# Mutating a nanobody against a Streptomyces NUDIX hydrolase

A phenylalanine on a helix, lying near a group of hydrophobic strand residues, marks the site where this nanobody is modelled on its target, a Streptomyces NUDIX hydrolase. Every structure and binding change here is computed, and none is measured.

Target sequence: MSPALQRPVVCILAVRPHGAEGAKVLLQQRTKAKDDTPYNGYLELPQGKVNRNESLTQAAHRELAEETGLTIRRFLVGGEQTYRSVAETSVLATSQPFVCVSDPLQNHIGLCVVVEVSGNLLVTKEASGHRWYSPGELEAVIAMNRLFPLNVPMVRRFLDTSPETEDTWRS

Starting nanobody: QVQLVESGGGLVQAGGSLRLSCAASGIELYQSTTAWYRQDPGKQRALVARINVTFLVKYDDSVKGRFTISRDNAKNTVHLQMNSLKPEDTAVYYCNAKDLRTGVEYWGQGTQVTVSS

Structure prediction before any mutation:
Amino acid sequence: MSPALQRPVVCILAVRPHGAEGAKVLLQQRTKAKDDTPYNGYLELPQGKVNRNESLTQAAHRELAEETGLTIRRFLVGGEQTYRSVAETSVLATSQPFVCVSDPLQNHIGLCVVVEVSGNLLVTKEASGHRWYSPGELEAVIAMNRLFPLNVPMVRRFLDTSPETEDTWRS
Amino acid sequence: QVQLVESGGGLVQAGGSLRLSCAASGIELYQSTTAWYRQDPGKQRALVARINVTFLVKYDDSVKGRFTISRDNAKNTVHLQMNSLKPEDTAVYYCNAKDLRTGVEYWGQGTQVTVSS
Repeated sequence: MSPALQRPVVCILAVRPHGAEGAKVLLQQRTKAKDDTPYNGYLELPQGKVNRNESLTQAAHRELAEETGLTIRRFLVGGEQTYRSVAETSVLATSQPFVCVSDPLQNHIGLCVVVEVSGNLLVTKEASGHRWYSPGELEAVIAMNRLFPLNVPMVRRFLDTSPETEDTWRS
Repeated sequence: QVQLVESGGGLVQAGGSLRLSCAASGIELYQSTTAWYRQDPGKQRALVARINVTFLVKYDDSVKGRFTISRDNAKNTVHLQMNSLKPEDTAVYYCNAKDLRTGVEYWGQGTQVTVSS
């Protein structure tokens, strides 16, 4: 029997500035009707599988719009340079995601991008409970075991990136 | 060709407020770590506040709760809101940006802040 393949999942760390705290990050609530029972009601980053006919950044645009109604204004991390094939119909894209997290138990490879966004949050069929979280609130969410496991290393890395050491995580 | 131009310095009485602004040209600040430094006579420049690409911030302990750094990526500016000013805050303040694509660091010309008692 062929083993199940891991599927790439784009995870979107949407940030915006907020006063003296600096940054807030968007989280949403996992739905009770469709999700794995152990994580029902957990908070998560907007995320979804990368489809057959799209690049990582195209998937990020689509998933963010589908789950939140927001538009990506800028990729702060994980943006791309696109190359078009002259002889073929494909579009080639390169990007350096913020972090890649493997979850072999759930057969996902999470690819995190960090984005600045515009527009207004909408309640969608895909997700609900959208809220902007400060760094202190994110620390609390992780400490209380309320964040979806795939996203814990992503949010942890965001929180642990010091302004004094910012340069090194990009090289 | 890259320029960082500070404005908003001046003389203010203790307890007052100032807002420093830094306008960048020739670089995109959304891809830069940006900061404000101060310099006292005869001393090295010291970090006051820094804001990274993802908007996380760090403050010198002496200014926490009084100063707020922010970056407006759309306007390509970085700001320092200075509240509850003390005479000890008197210094020349410099805008700083490090372009993370190239590693090149840029400085503004500085703006004088003077806080009278």

Numbering runs sequentially along each chain, with no antibody scheme. Mutations are always in the binder, whose CDR2 loop supplies most of the starting contacts. Each design is built on and compared with the template, the best sequence so far.

Design 1. Val53 to Arg in CDR2 comes with Lys98 to Arg in CDR3. Val53 rests on target Leu76, while Lys98 has no steady partner. Predicted binding goes up, and this becomes the template. Arg53 lies against target Val77 and forms a salt bridge with Glu166, and Arg98 grazes Asp167. Positive charge plausibly suits this acidic stretch, though neither mutation can take sole credit.

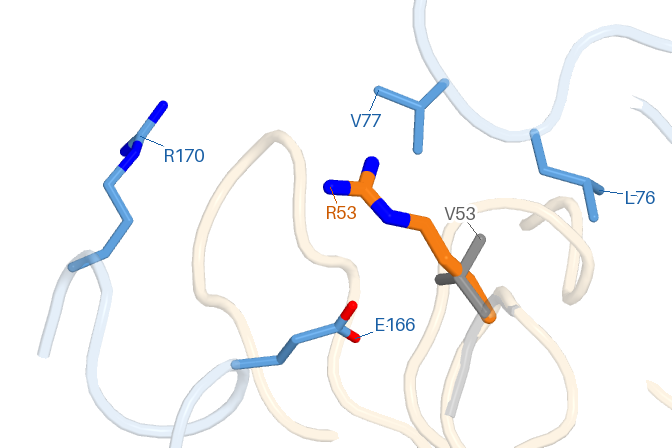
Val53 to Arg near target Leu76, Val77 and Glu166, with the old side chain gray, the new one orange and the target blue. The close-ups each come from a single predicted structure, whose polar contacts are dashed; some don't hold up in repeat predictions, and the text doesn't count them.

Design 2. Val57 to Glu in CDR2 is paired with Leu100 to Met in CDR3. The old residues contact target Gly22 and Glu166, respectively. On this prediction, the pair would make binding much weaker, so the template stays. No reliable placement emerges. A new negative charge near target Glu21 might be unfavorable, but there are no contacts to confirm it.

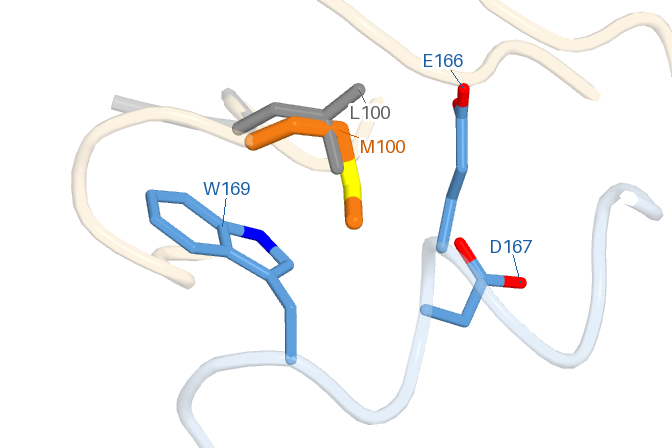
Leu100 to Met, overlaid on the template's pose, near target Glu166, Asp167 and Trp169.

Design 3. Arg101 to Glu reverses a CDR3 charge that only brushes target Arg170. In this model, the mutation appears to leave the binder no better or worse at binding, and it is not kept. Glu101 finds no lasting partner, suggesting that this position is peripheral.

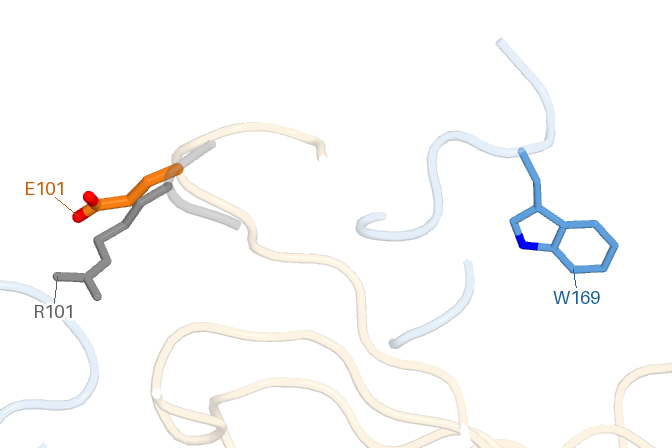
Arg101 to Glu near target Trp169.

Design 4. Thr54 to Phe changes a CDR2 residue that sits against target Val114 and Phe158. This variant is predicted to bind better and becomes the template. Phe54 keeps both partners and adds Leu76, Val77, Phe98 and Thr161, while binder Phe55 gives up Leu76. The large ring probably fills a hydrophobic pocket that threonine only partly occupies.

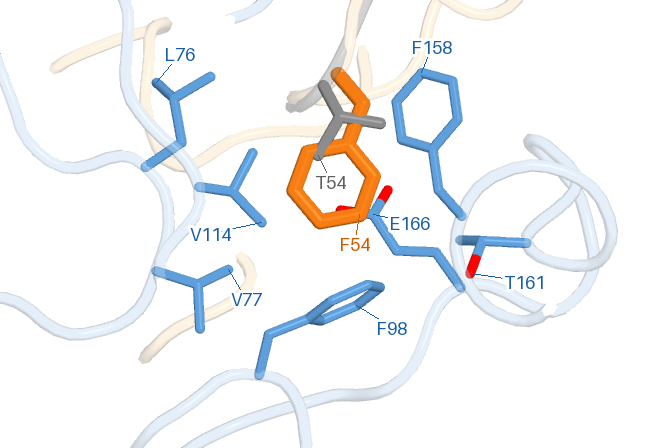
Thr54 to Phe among target Leu76, Val77, Phe98, Val114, Phe158 and Thr161.

Design 5. Phe54 to Gln replaces the ring in that pocket with a flexible amide. From what the model says, this likely diminishes binding sharply, and Phe54 stays. The complex has no dependable pose. Presumably a polar group is poorly compensated for losing water among such greasy side chains.

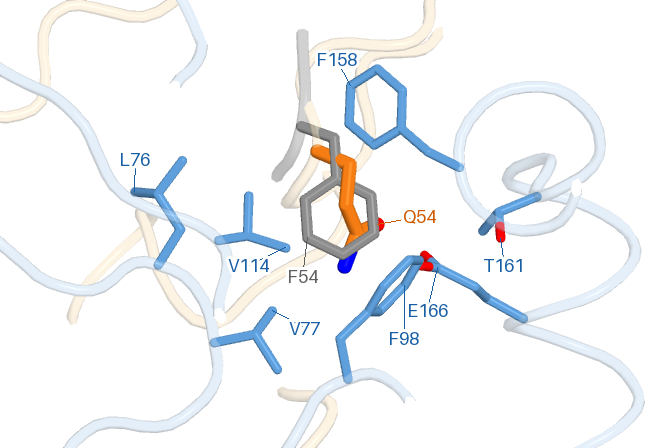
Phe54 to Gln near target Phe98, Val114 and Phe158.

Design 6. Arg53 to Lys accompanies Phe55 to Leu, both in CDR2. Arg53 pairs with target Glu166, while Phe55 contacts Val15, Pro17, Ala23 and Glu116 and makes a backbone hydrogen bond with Ala23. Should the binder carry both, its affinity is expected to fall, so neither is kept. Lys53 lacks the salt bridge, and Leu55 retains only Pro17 and Ala23, including the backbone bond. Either loss could outweigh a new hydrogen bond from binder Tyr59 to the target's Ala20 backbone.

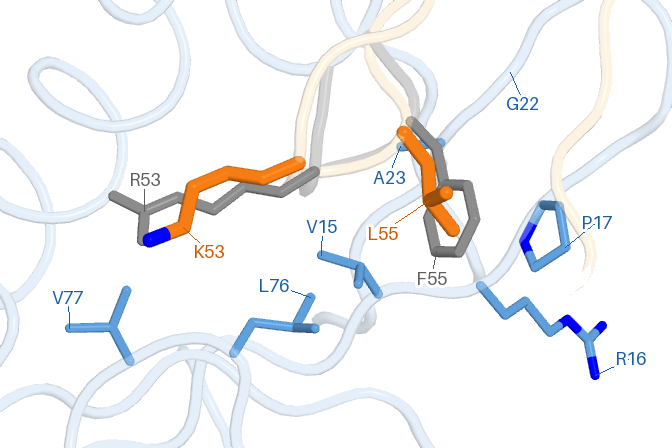
Phe55 to Leu and Arg53 to Lys near target Val15, Pro17, Ala23, Leu76 and Val77.

Design 7. Arg53 to Leu and Phe55 to Met alter the same residues, the partners of target Glu166 and of the surface around Pro17. Predicted binding goes down, and the template stands. Leu53 trades the salt bridge for contact with target Trp169, and Met55 keeps the old partners except Val15. The missing charge, the missing ring or both may be responsible.

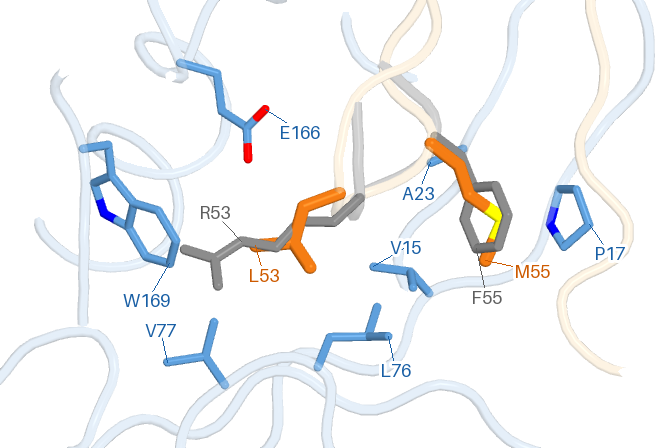
Phe55 to Met and Arg53 to Leu near target Val15, Pro17, Glu166 and Trp169.

Design 8. Lys58 to Pro changes a CDR2 residue that lies along target Pro163 and Glu164, forming a salt bridge with the latter. On this prediction, binding would be far weaker, so Lys58 remains. The model cannot place the binder with confidence. Proline removes both the charge and a backbone hydrogen bond donor, and may distort the strand leaving CDR2.

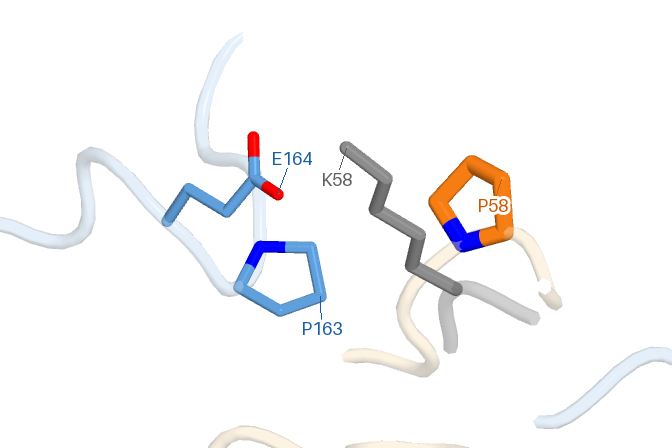
Lys58 to Pro, overlaid on the template's pose, beside target Pro163 and Glu164.

Design 9. Phe54 to Leu is combined with Leu100 to Ala. Phe54 occupies the hydrophobic pocket, and Leu100 leans on target Glu166. In this model, the pair appears to leave the binder worse at binding, and it is dropped. Leu54 still reaches target Phe98, Val114, Phe158 and Thr161 but misses Leu76 and Val77, while Ala100 hardly meets the target. Both smaller side chains lose packing, so the cost may be shared.

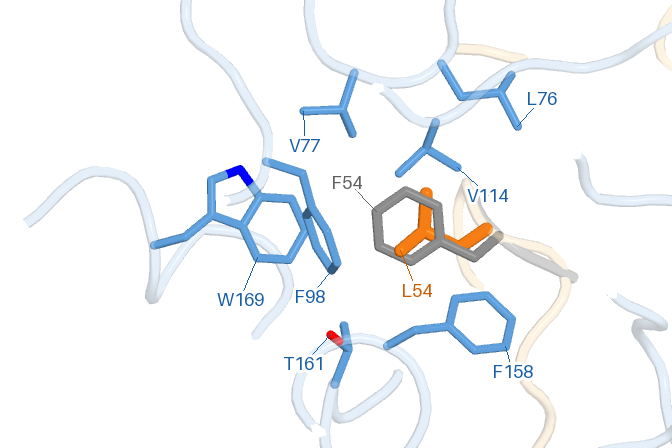
Phe54 to Leu among target Leu76, Val77, Phe98, Val114 and Phe158.

Design 10. Phe55 to Leu now appears alone, replacing the ring that spans target Val15, Pro17, Ala23 and Glu116. This variant is predicted to bind much worse, and Phe55 stays. Leu55 loses Val15 and Glu116 but keeps its backbone bond, suggesting that the ring's broad contact matters in itself. The contacts do not explain why the same mutation costs less alongside Lys53 in design 6.

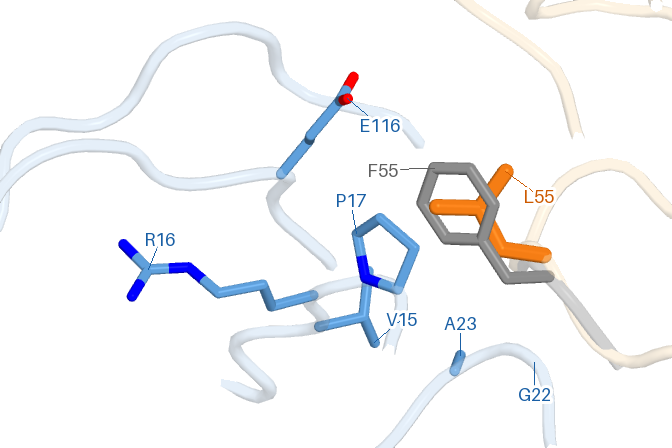
Phe55 to Leu near target Val15, Pro17, Ala23 and Glu116.

Design 11. Val57 to Leu comes with Asp99 to Pro in CDR3. Val57 touches target Gly22, and Asp99 has no regular contact. From what the model says, the pair likely enhances binding, and it becomes the template. Leu57 still meets Gly22, and Pro99 remains without a partner. Binder Leu56 gains target Thr161, while Tyr30 loses Leu76 and Asn52 loosens from Pro163. These shifts offer no clear explanation, though proline might stiffen CDR3 or remove an unhelpful negative charge.

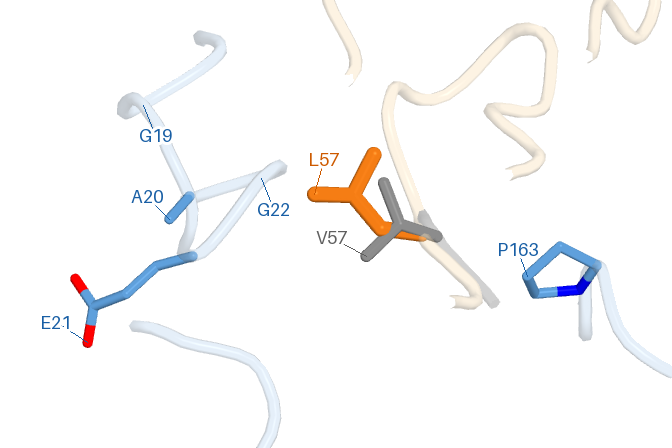
Val57 to Leu beside target Ala20, Glu21 and Gly22.

Design 12. Tyr30 to Val in CDR1 joins Asn52 to Ile in CDR2. Tyr30 rests on target Arg74, and Asn52 skims Thr161, Ser162 and Pro163. Should the binder carry both, its predicted affinity will fall steeply, so they are discarded. No trustworthy pose is found, leaving the cause open.

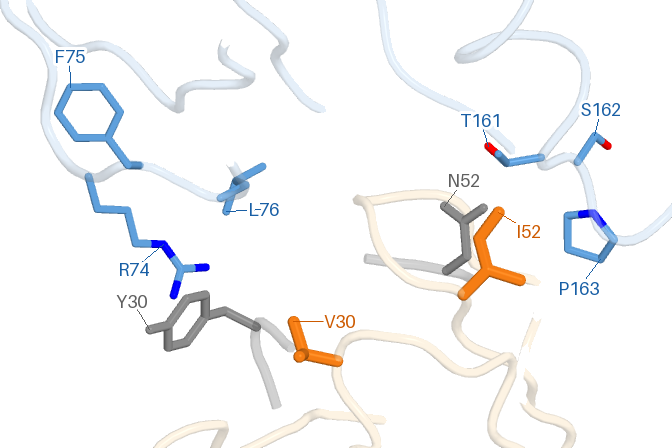
Asn52 to Ile and Tyr30 to Val near target Arg74, Leu76, Thr161 and Pro163.

Design 13. Tyr30 to Ser alone puts a small polar group where the ring meets target Arg74. Predicted binding stays put, and the template keeps Tyr30. Ser30 only grazes Arg74 and Leu76, so the ring seems dispensable. That casts suspicion on Ile52 in design 12, although valine need not behave like serine.

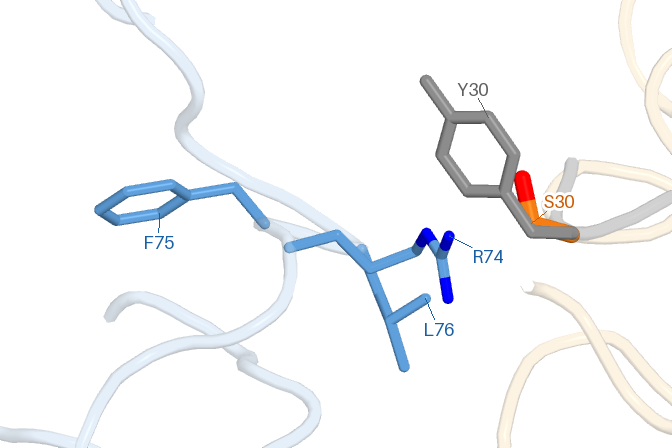
Tyr30 to Ser near target Arg74, Phe75 and Leu76.

Design 14. Tyr30 to Arg is paired with Phe55 to His. Tyr30 contacts target Arg74, while Phe55 now contacts Pro17, Ala23 and Glu116. On this prediction, binding would be much weaker, and neither is kept. Arg30 brings its positive charge close to Arg74, His55 loses Glu116, and binder Gln31 loses a hydrogen bond to the target's Leu76 backbone. Repulsion and a smaller, more polar ring are both plausible causes.

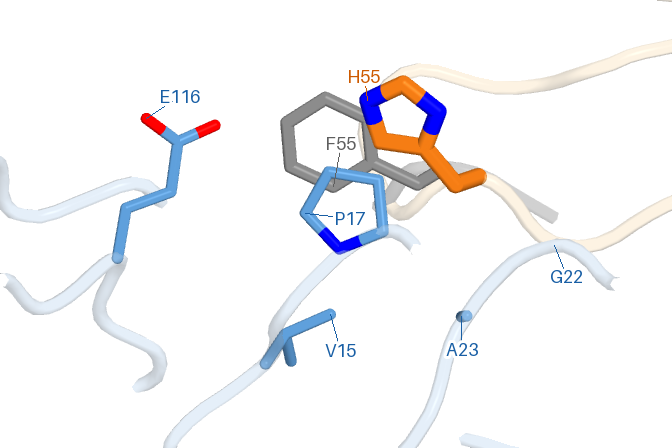
Phe55 to His near target Val15, Pro17, Ala23 and Glu116.

Design 15. Thr33 to Lys in CDR1 accompanies Arg53 to Ala. Thr33 has no steady partner, and in this template Arg53 only brushes target Leu76 and Val77. In this model, the pair appears to leave the binder far worse at binding, so the template holds. Lys33 gains a salt bridge with target Glu166, Ala53 just reaches Leu76, and binder Gln31 again loses its hydrogen bond. The loops may have shifted, at a cost the new salt bridge cannot repay.

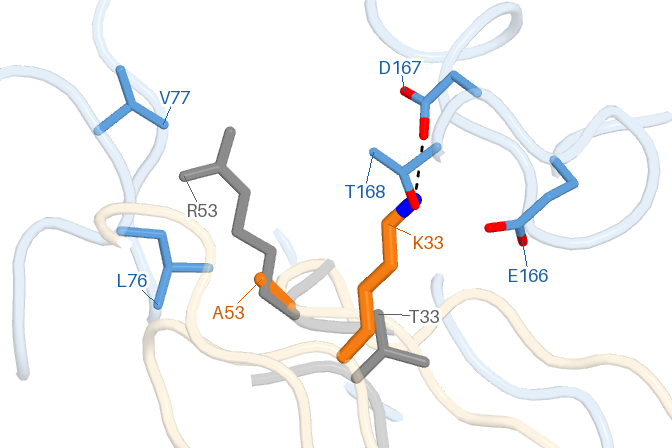
Thr33 to Lys and Arg53 to Ala near target Leu76, Val77 and Glu166.

Design 16. Phe54 to Tyr and Phe55 to His change the rings in the hydrophobic pocket and against target Pro17, Ala23 and Glu116. This variant is predicted to bind much worse and is set aside. Tyr54 keeps all the pocket partners and His55 hydrogen bonds to Glu116, but binder Gln31 loses its bond and Asn73 leaves target Arg74. Burying a hydroxyl may be costly, though His55 appears in design 14 too and could account for the decline.

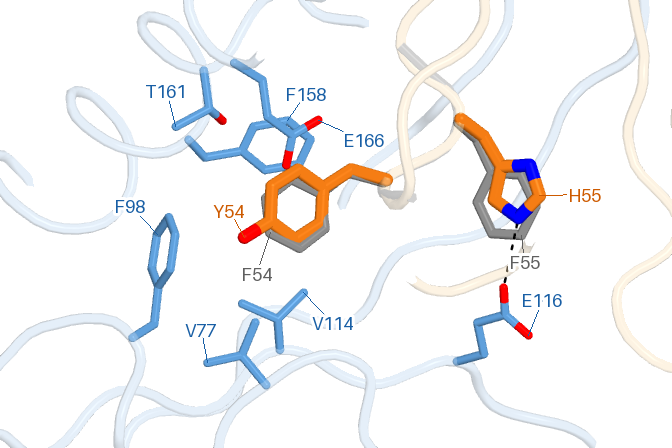
Phe54 to Tyr and Phe55 to His near target Phe98, Val114, Glu116 and Phe158.

The best sequence overall is design 11, carrying Val53 to Arg, Thr54 to Phe, Val57 to Leu, Lys98 to Arg and Asp99 to Pro. It is predicted to bind far better than the start, with a confidently modelled interface.

Final nanobody: QVQLVESGGGLVQAGGSLRLSCAASGIELYQSTTAWYRQDPGKQRALVARINRFFLLKYDDSVKGRFTISRDNAKNTVHLQMNSLKPEDTAVYYCNARPLRTGVEYWGQGTQVTVSS

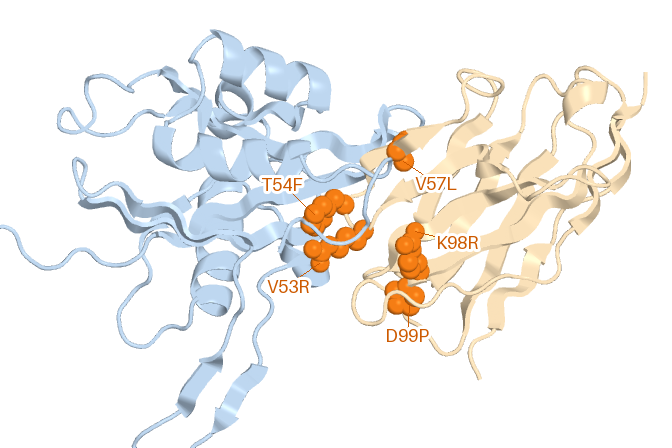
The final complex, with the target pale blue, the binder pale orange and the mutated side chains as orange spheres.

For this target, the predictions favor two neighboring phenylalanines in CDR2. Phe54 fills the pocket formed by target Leu76, Val77, Phe98, Val114, Phe158 and Thr161, and is the only individually demonstrated gain in the model. Phe55 covers Pro17, Ala23 and Glu116 while pairing its backbone with Ala23. Binder Leu56 and Leu57 extend the nonpolar contact, and Gln31 and Asn73 hydrogen bond to the target's Leu76 backbone and Glu116, respectively.

The predictions also favor basic residues along the target's acidic loop, with Arg50 at Pro163, Lys58 against Glu164 and Arg98 paired with Asp167. Arg53 is worth retaining, though never tested alone. Binder positions 30 and 101 tolerate serine and glutamate, respectively. The changes to avoid are smaller or more polar side chains at 54 and 55, proline at 58 and, less certainly, positive charge beside target Arg74.